Engineer: The target is a YbaB/EbfC family DNA-binding protein from Clostridia. The site spans strands, their adjoining loops and nearby helices, and the binder is an antibody Fv.

Target sequence: MFISMGKLGQQLEELQVDAIKIKVRVVKADSAVELVLNGLQQVQEISFGRGAAALWNKGELAAVIKEAFNEGVLESRRLLRDEVTRKTGITLPHVPGLF

Starting Fv: VH: QVQLQQSGAELARPGASVKLSCKASGYTFTDQRVNWVKQRTGQGLEWIGEISDNFDKVYYNEKFKGKATLTADKSSSTAYMQLSSLTSEDSAVYFCTRGPRKSYVYFANFEYWGQGTLVTVSA VL: QAVVTQESALTTSPGETVTLTCRSSTGAVTTANDVNWVQEKPDHLFTGLIGGTSNRFPGVPARFSGSLIGDKAALTITGAQTEDEAIYFCALLDVNTAVFGGGTKLTVL

The two are predicted to dock like this:
Amino acid sequence: MFISMGKLGQQLEELQVDAIKIKVRVVKADSAVELVLNGLQQVQEISFGRGAAALWNKGELAAVIKEAFNEGVLESRRLLRDEVTRKTGITLPHVPGLF
Amino acid sequence: QVQLQQSGAELARPGASVKLSCKASGYTFTDQRVNWVKQRTGQGLEWIGEISDNFDKVYYNEKFKGKATLTADKSSSTAYMQLSSLTSEDSAVYFCTRGPRKSYVYFANFEYWGQGTLVTVSA
Amino acid sequence: QAVVTQESALTTSPGETVTLTCRSSTGAVTTANDVNWVQEKPDHLFTGLIGGTSNRFPGVPARFSGSLIGDKAALTITGAQTEDEAIYFCALLDVNTAVFGGGTKLTVL
Repeated sequence: MFISMGKLGQQLEELQVDAIKIKVRVVKADSAVELVLNGLQQVQEISFGRGAAALWNKGELAAVIKEAFNEGVLESRRLLRDEVTRKTGITLPHVPGLF
Repeated sequence: QVQLQQSGAELARPGASVKLSCKASGYTFTDQRVNWVKQRTGQGLEWIGEISDNFDKVYYNEKFKGKATLTADKSSSTAYMQLSSLTSEDSAVYFCTRGPRKSYVYFANFEYWGQGTLVTVSA
Repeated sequence: QAVVTQESALTTSPGETVTLTCRSSTGAVTTANDVNWVQEKPDHLFTGLIGGTSNRFPGVPARFSGSLIGDKAALTITGAQTEDEAIYFCALLDVNTAVFGGGTKLTVL
């Protein structure tokens, strides 16, 4: 049904727009690192605070960034699942690493 | 216990400037995201802007760009707001407020509030 | 730009459950708005209750809960107490902006 396919395309586009509006801010290591991701897990901002240079000198900064990014991805996926449930009433399965 | 101590009441003439302060007491925290909020008598709340001195970021409500200037002094854990070119519309109580201090994954700006600073602009 | 609308006043009784709502003029309130709830008691005593739509700040009594109901944000007080008489504001947040509602005066009789 052409009308059904057009409506499906519009719903997918609306979901993508909604996902982009979702924001997650992750702050780690006593405010040394800040990441902002959207609901599609695209990085919007990376910021380094006062303690970041010390972490770099100790060889710990990369690990902190990795932890912040992975935490952000998990939260971003959770918020996206919640938005889909709110909009559609359908609870998506939680599959670690995918959703 | 964290408290936000704001400077005392201001009485000003139209066209003048005032500078309000907001200082943490009890403890000093390294990430000081400070928001400023305006409340006119009998009216709701208006968000003015946010300063994060630790990340060198300042954000303004477009309505207050040119009116408000946010700064901070890292050594004293004090945030400041200057209001310029005062008019009677600037008469209000102004609050500073802060969100959570450590590791967070959501936007939460308004956990702790200062006591407010009354600004009166008399014509 | 957005206008955030709340009930102007609500009345409840001790022990009752009351729900305050928060609506945006630009559309449904969603998880993207990271809703905050704030309590104002007399003499400009402001206290944050909820951030991130449903996350109680430390020290906030468990009777306060935040949620999304349909197109609105909601603050529910389960078992209201006389000290809950106050004005309640919601705020809709984005990374760089916040818009407050007009506030709801809650009377507990």

Analyst: Numbering runs sequentially along each chain. Every structure and outcome here comes from comparing computed models, not from measurement.

Engineer: What does light-chain T31->M do? The threonine hydrogen-bonds to target E83.

Analyst: Predicted binding is unchanged, so threonine stays. Methionine only grazes target L79, and heavy-chain N54 loses its bonds to the target backbone. The contacts don't explain why these losses are tolerated.

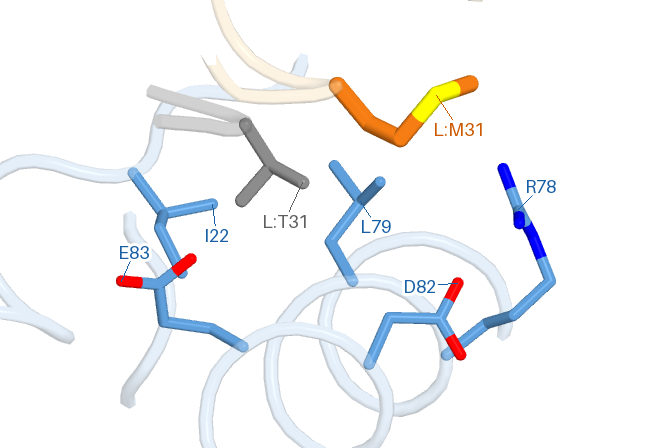
Light-chain T31->M near target L79 and E83, with the old side chain gray, the new one orange and target residues blue. The close-ups each come from a single predicted structure, whose polar contacts are dashed; the text follows the consensus of the predictions, so the two can differ.

Engineer: And heavy-chain Y104->G + Y106->Q with light-chain D34->H? Y104 rests against target V27 and bonds to it backbone to backbone. Y106 skims target R25, and D34 skims target K23.

Analyst: This outperforms the start in silico and becomes the incumbent. On the heavy chain, G104 keeps the backbone bond, while Q106 pairs backbones with target R25 and lies against R25 and V27. Heavy-chain E50 gains a salt bridge to target R25, heavy-chain F107 loses its packing, and light-chain H34 brushes target K23 and L79. Extended pairing along the strand may explain the gain, though no substitution is isolated.

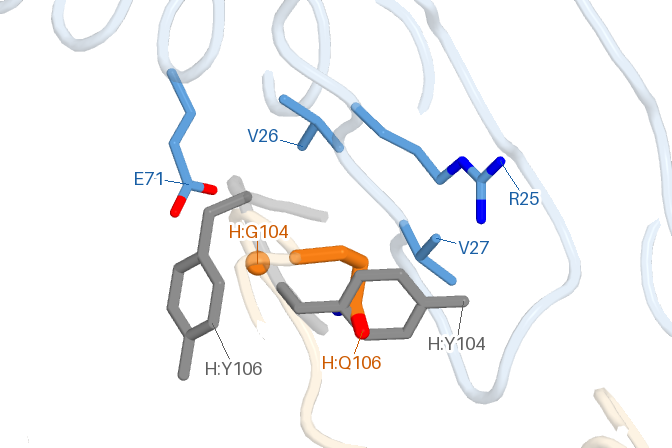
Heavy-chain Y104->G + Y106->Q beside target R25, V26 and V27.

Engineer: What about heavy-chain S103->G + V105->A? S103 bonds to the backbone of target V27, and V105 sits against target V24, E71 and E75.

Analyst: Predicted binding is sharply reduced, and no reliable pose emerges. Trimming both side chains probably removes support for CDR-H3.

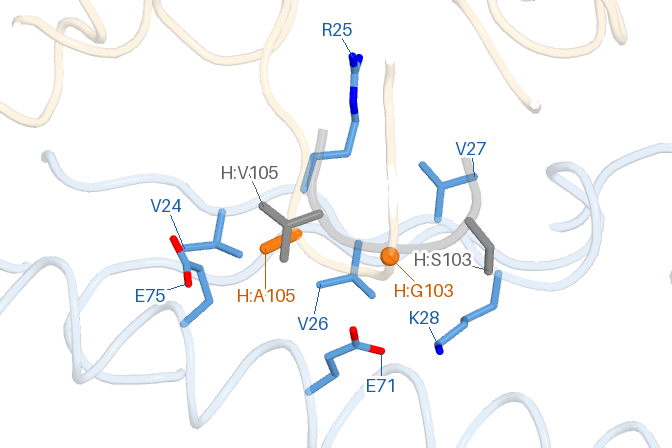
Heavy-chain S103->G + V105->A near target V24, V27, E71 and E75.

Engineer: How does heavy-chain R101->Y + G104->R with light-chain N96->Y fare? R101 has no stable contact, G104 bonds to target V27, and N96 grazes target R25 and E45.

Analyst: The step leaves predicted binding unchanged, and the incumbent stands. Light-chain Y96 packs against target K23 and E45, hydrogen-bonding to the latter. On the heavy chain, Y101 stays unengaged, R104 brushes target R25 and F107 packs there, but positions 103, 104 and 106 lose their bonds to the strand. Gains and losses may cancel.

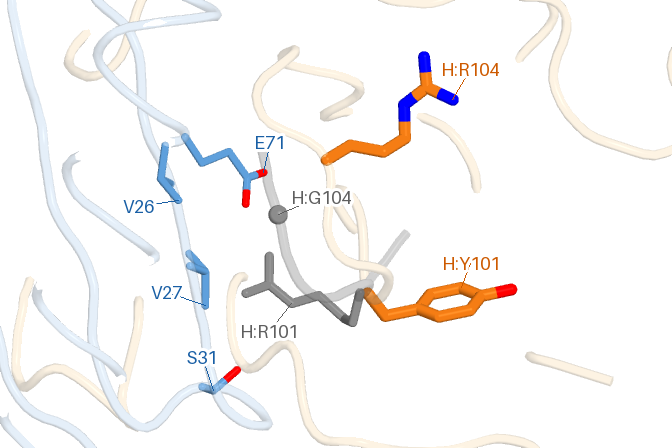
Heavy-chain R101->Y + G104->R with target V26, V27, S31 and E71.

Engineer: Take heavy-chain E50->R with light-chain T30->L. The glutamate pairs with target R25, and the threonine leans on target R86.

Analyst: It underperforms badly in silico, with no dependable placement. Turning the acidic partner of target R25 positive likely causes repulsion, though the leucine may contribute.

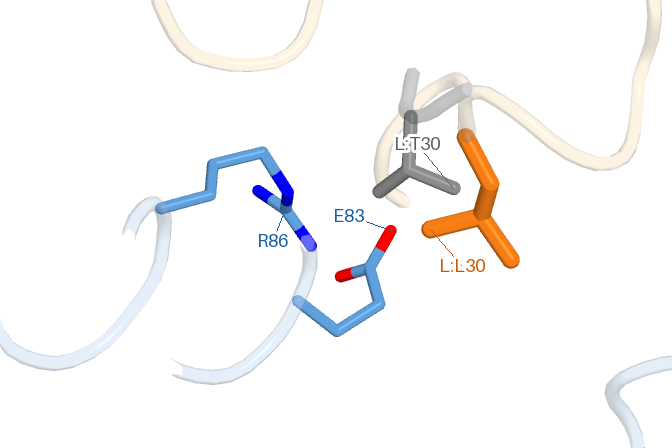
Light-chain T30->L beside target E83 and R86.

Engineer: And heavy-chain K57->Y with light-chain V95->P? K57 forms salt bridges with target E34 and E45 and bonds to S47. V95 touches target K23, R25 and V36, its backbone bonding to R25.

Analyst: Predicted binding is greatly reduced, and the pose is uncertain. Tyrosine lacks the charge for those bridges, and proline constrains the backbone; either could be responsible.

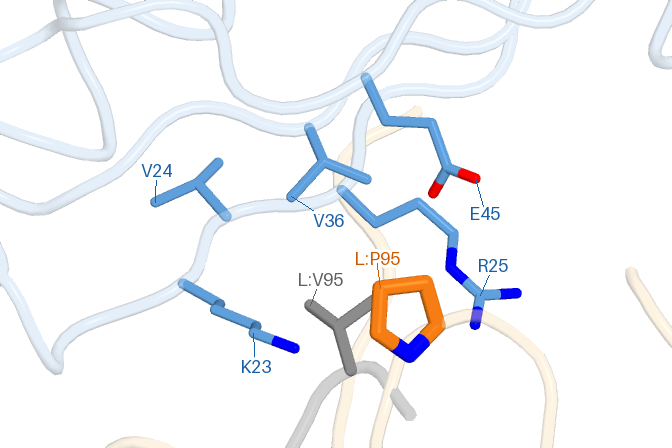
Light-chain V95->P near target K23, R25 and V36.

Engineer: What of heavy-chain F55->Y alone? This CDR-H2 ring nestles among target S31, V33, E34, S47, F48 and G49.

Analyst: Tyrosine underperforms in silico. It retains packing only with target S31 and E34, and heavy-chain N54 loses its bond to target R50. The niche seems to accommodate an added hydroxyl poorly.

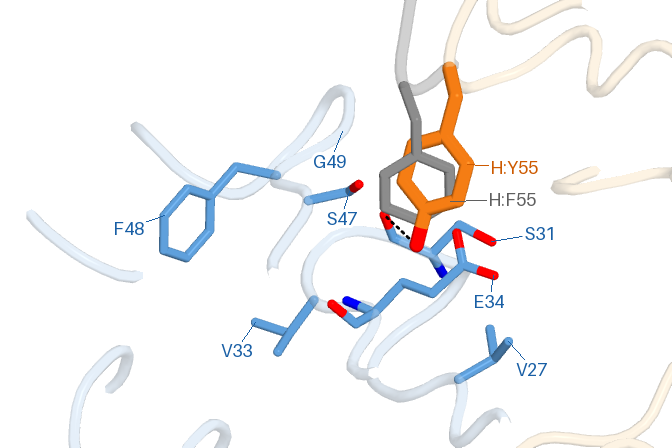
Heavy-chain F55->Y among target S31, V33, E34 and F48.

Engineer: How about heavy-chain G104->S + Q106->R? These pair with the backbones of target V27 and R25 respectively, and Q106 packs against both.

Analyst: Predicted binding is much reduced, leaving no trustworthy pose. Arginine near target R25 may be repelled, but the serine's effect cannot be separated.

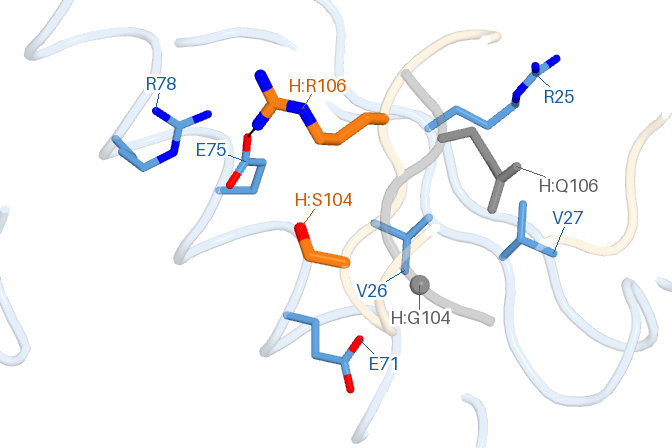
Heavy-chain G104->S + Q106->R near target R25, V27 and E75.

Engineer: Consider heavy-chain T30->F + S103->W. T30 lightly touches target D30 and S31, while S103 bonds to target V27.

Analyst: The pair underperforms the incumbent in silico. Phenylalanine just reaches target D30, and tryptophan finds no lasting partner. Heavy-chain F107 gains packing with target K23 and R25, while heavy-chain Q106 loses its own with R25. Losing the serine hydroxyl is a plausible cost.

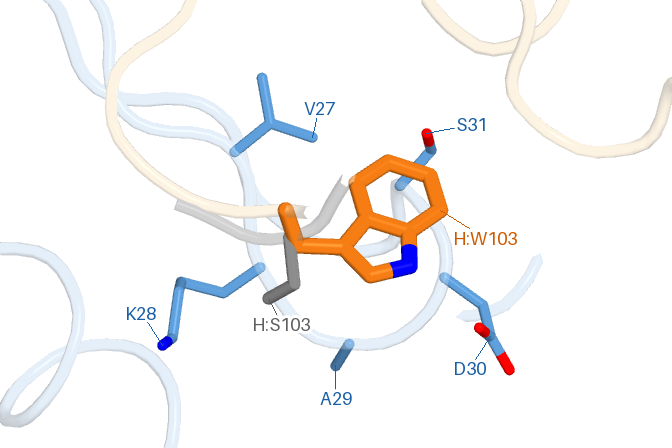
Heavy-chain S103->W beside target V27, K28 and A29.

Engineer: And heavy-chain N54->W + V105->Q? N54 bonds to the backbones of target S31 and R50; V105 contacts target V24, E71 and E75.

Analyst: Here predicted binding is reduced. Tryptophan lies against target S31 and R50, with a backbone bond to R50, but the new glutamine has no steady contact. Heavy-chain G104 and Q106 lose their backbone pairing, although Q106 finds other contacts on the strand, and heavy-chain E50 loses its salt bridge. Replacing valine may unseat CDR-H3.

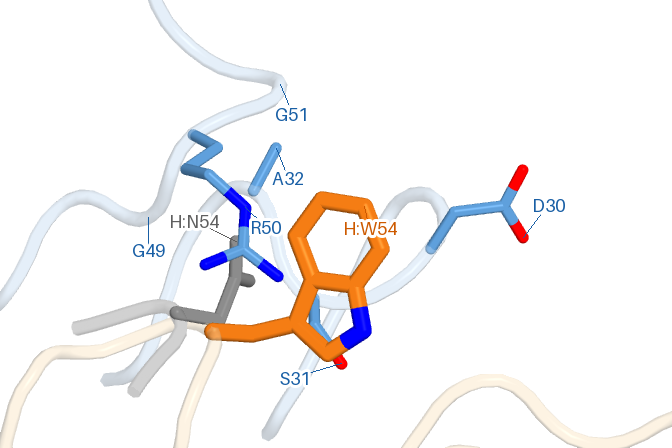
Heavy-chain N54->W near target S31 and R50.

Engineer: What happens with heavy-chain R33->N + F55->N + G104->D? R33 bridges to target E34 while touching the like-charged target R25. F55 fills its niche, and G104 bonds to target V27.

Analyst: It underperforms severely in silico and cannot be placed with confidence. Removing both the ring and a salt bridge probably hurts, though individual effects are unknown.

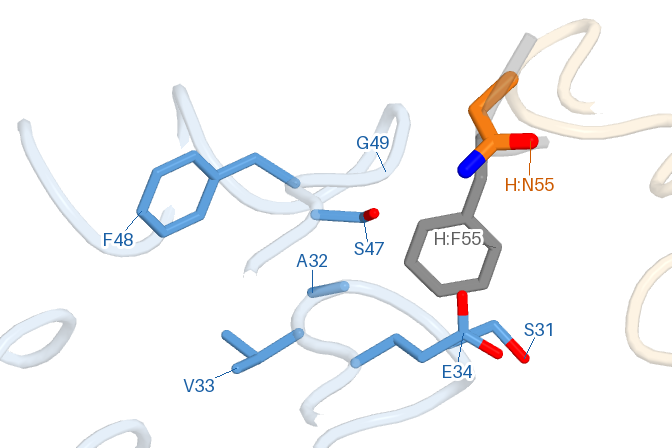
Heavy-chain F55->N, overlaid on the incumbent's pose, with target V33, E34 and F48.

Engineer: And heavy-chain F55->Y + G104->A, starting from that same niche and backbone bond?

Analyst: Predicted binding is reduced, without a reliable pose. Tyrosine is unfavorable alone, so alanine need not be the cause.

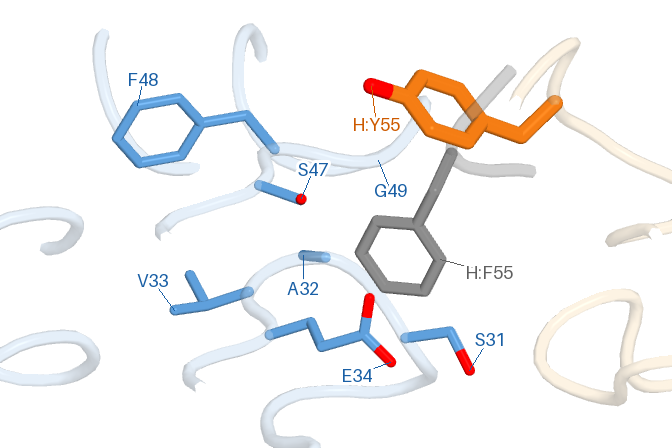
Heavy-chain F55->Y, overlaid on the incumbent's pose, with target V33, E34 and F48.

Engineer: What does heavy-chain N54->G do? The asparagine bonds to the backbones of target S31 and R50.

Analyst: Predicted binding is improved, making this the incumbent. Glycine bonds backbone to backbone with target R50. Its flexibility may let CDR-H2 settle with less strain, since the bond alone, also seen with tryptophan, guarantees no gain.

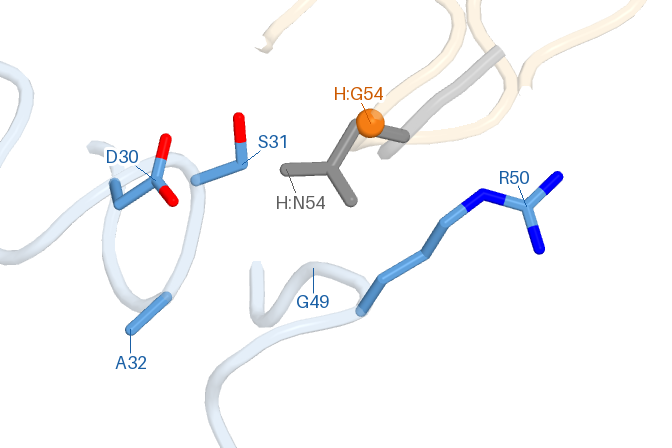
Heavy-chain N54->G beside target S31, G49 and R50.

Engineer: How about light-chain A32->Q? This CDR-L1 alanine rests on target I22.

Analyst: Glutamine underperforms in silico. It touches target I22 and L79, and light-chain V95 gains packing with target R25. However, light-chain H34 loses a bond to the backbone of target K23, and light-chain T30 leaves target E83. The longer side chain may displace its loop.

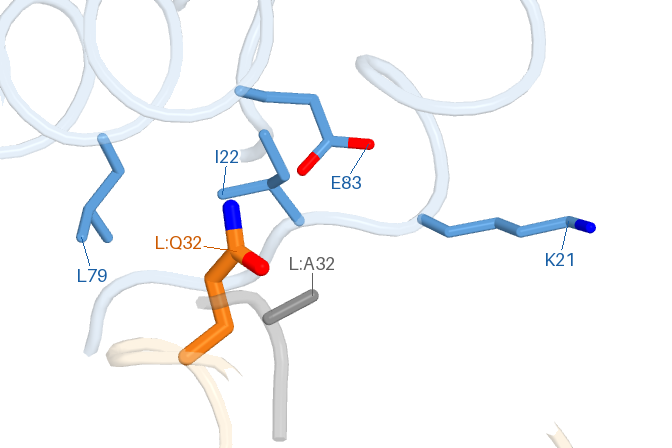
Light-chain A32->Q near target I22 and L79.

Engineer: And heavy-chain F29->S + K102->E? Neither original residue consistently touches the target.

Analyst: Together they outperform the incumbent in silico and are kept. Serine hydrogen-bonds to target D30, and glutamate skims target V27 and A29. Heavy-chain S103 adds a bond to the backbone of target A29, and light-chain T31 engages target D82 and E83. These gains apparently outweigh losing light-chain D71's salt bridge to target R86 and light-chain T30's contact with target E83.

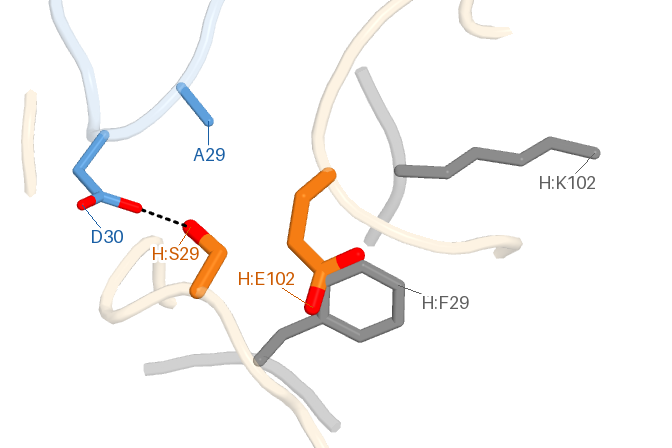
Heavy-chain F29->S + K102->E beside target A29 and D30.

Engineer: What about heavy-chain E111->A with light-chain L93->N? They sit in CDR-H3 and CDR-L3, without stable target contacts.

Analyst: Predicted binding is improved, and both carry forward. Neither new residue engages the target, though light-chain V95 gains packing with target V36. The contacts explain little, so the effect may be indirect.

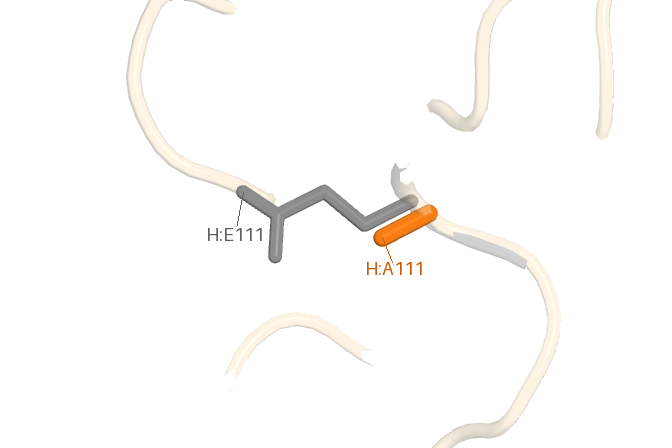
Heavy-chain E111->A, with no target residue close enough to draw.

Engineer: Which design is best overall?

Analyst: This incumbent, which far outperforms the start in silico. It carries heavy-chain F29->S + N54->G + K102->E + Y104->G + Y106->Q + E111->A and light-chain D34->H + L93->N.

Its sequence: VH: QVQLQQSGAELARPGASVKLSCKASGYTSTDQRVNWVKQRTGQGLEWIGEISDGFDKVYYNEKFKGKATLTADKSSSTAYMQLSSLTSEDSAVYFCTRGPRESGVQFANFAYWGQGTLVTVSA VL: QAVVTQESALTTSPGETVTLTCRSSTGAVTTANHVNWVQEKPDHLFTGLIGGTSNRFPGVPARFSGSLIGDKAALTITGAQTEDEAIYFCALNDVNTAVFGGGTKLTVL

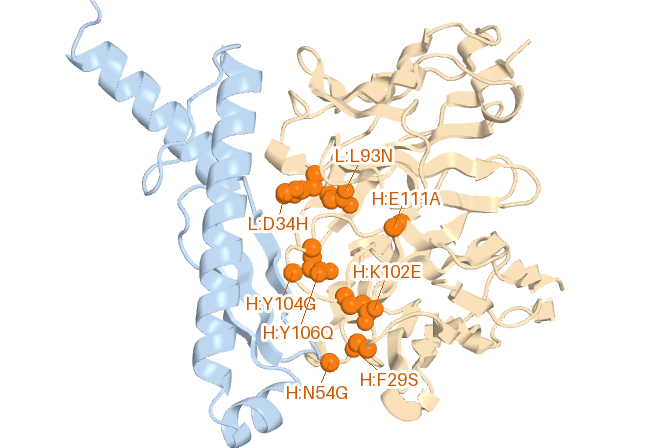
The final complex, with the target pale blue, the binder pale orange and side chains that differ from the start as orange spheres.

Engineer: So what does this target want from a binder?

Analyst: The predictions favor a CDR-H3 that hydrogen-bonds along the target backbone at R25, V27 and A29, using heavy-chain S103, G104 and Q106, with V105 against the helix. They favor phenylalanine at heavy-chain 55, glycine at 54 and complementary charges: heavy-chain E50 for target R25, heavy-chain D53 for target R50, and heavy-chain K57 for target E34 and E45. Small hydroxyl side chains at heavy-chain 29 and light-chain 31 meet target acids, while compact light-chain A32 and V95 supply packing.

They disfavor tyrosine at heavy-chain 55 and glutamine at light-chain 32. Reversing or removing the paired charges, or replacing heavy-chain S103 or V105, also looks costly, although that evidence comes only from combined substitutions.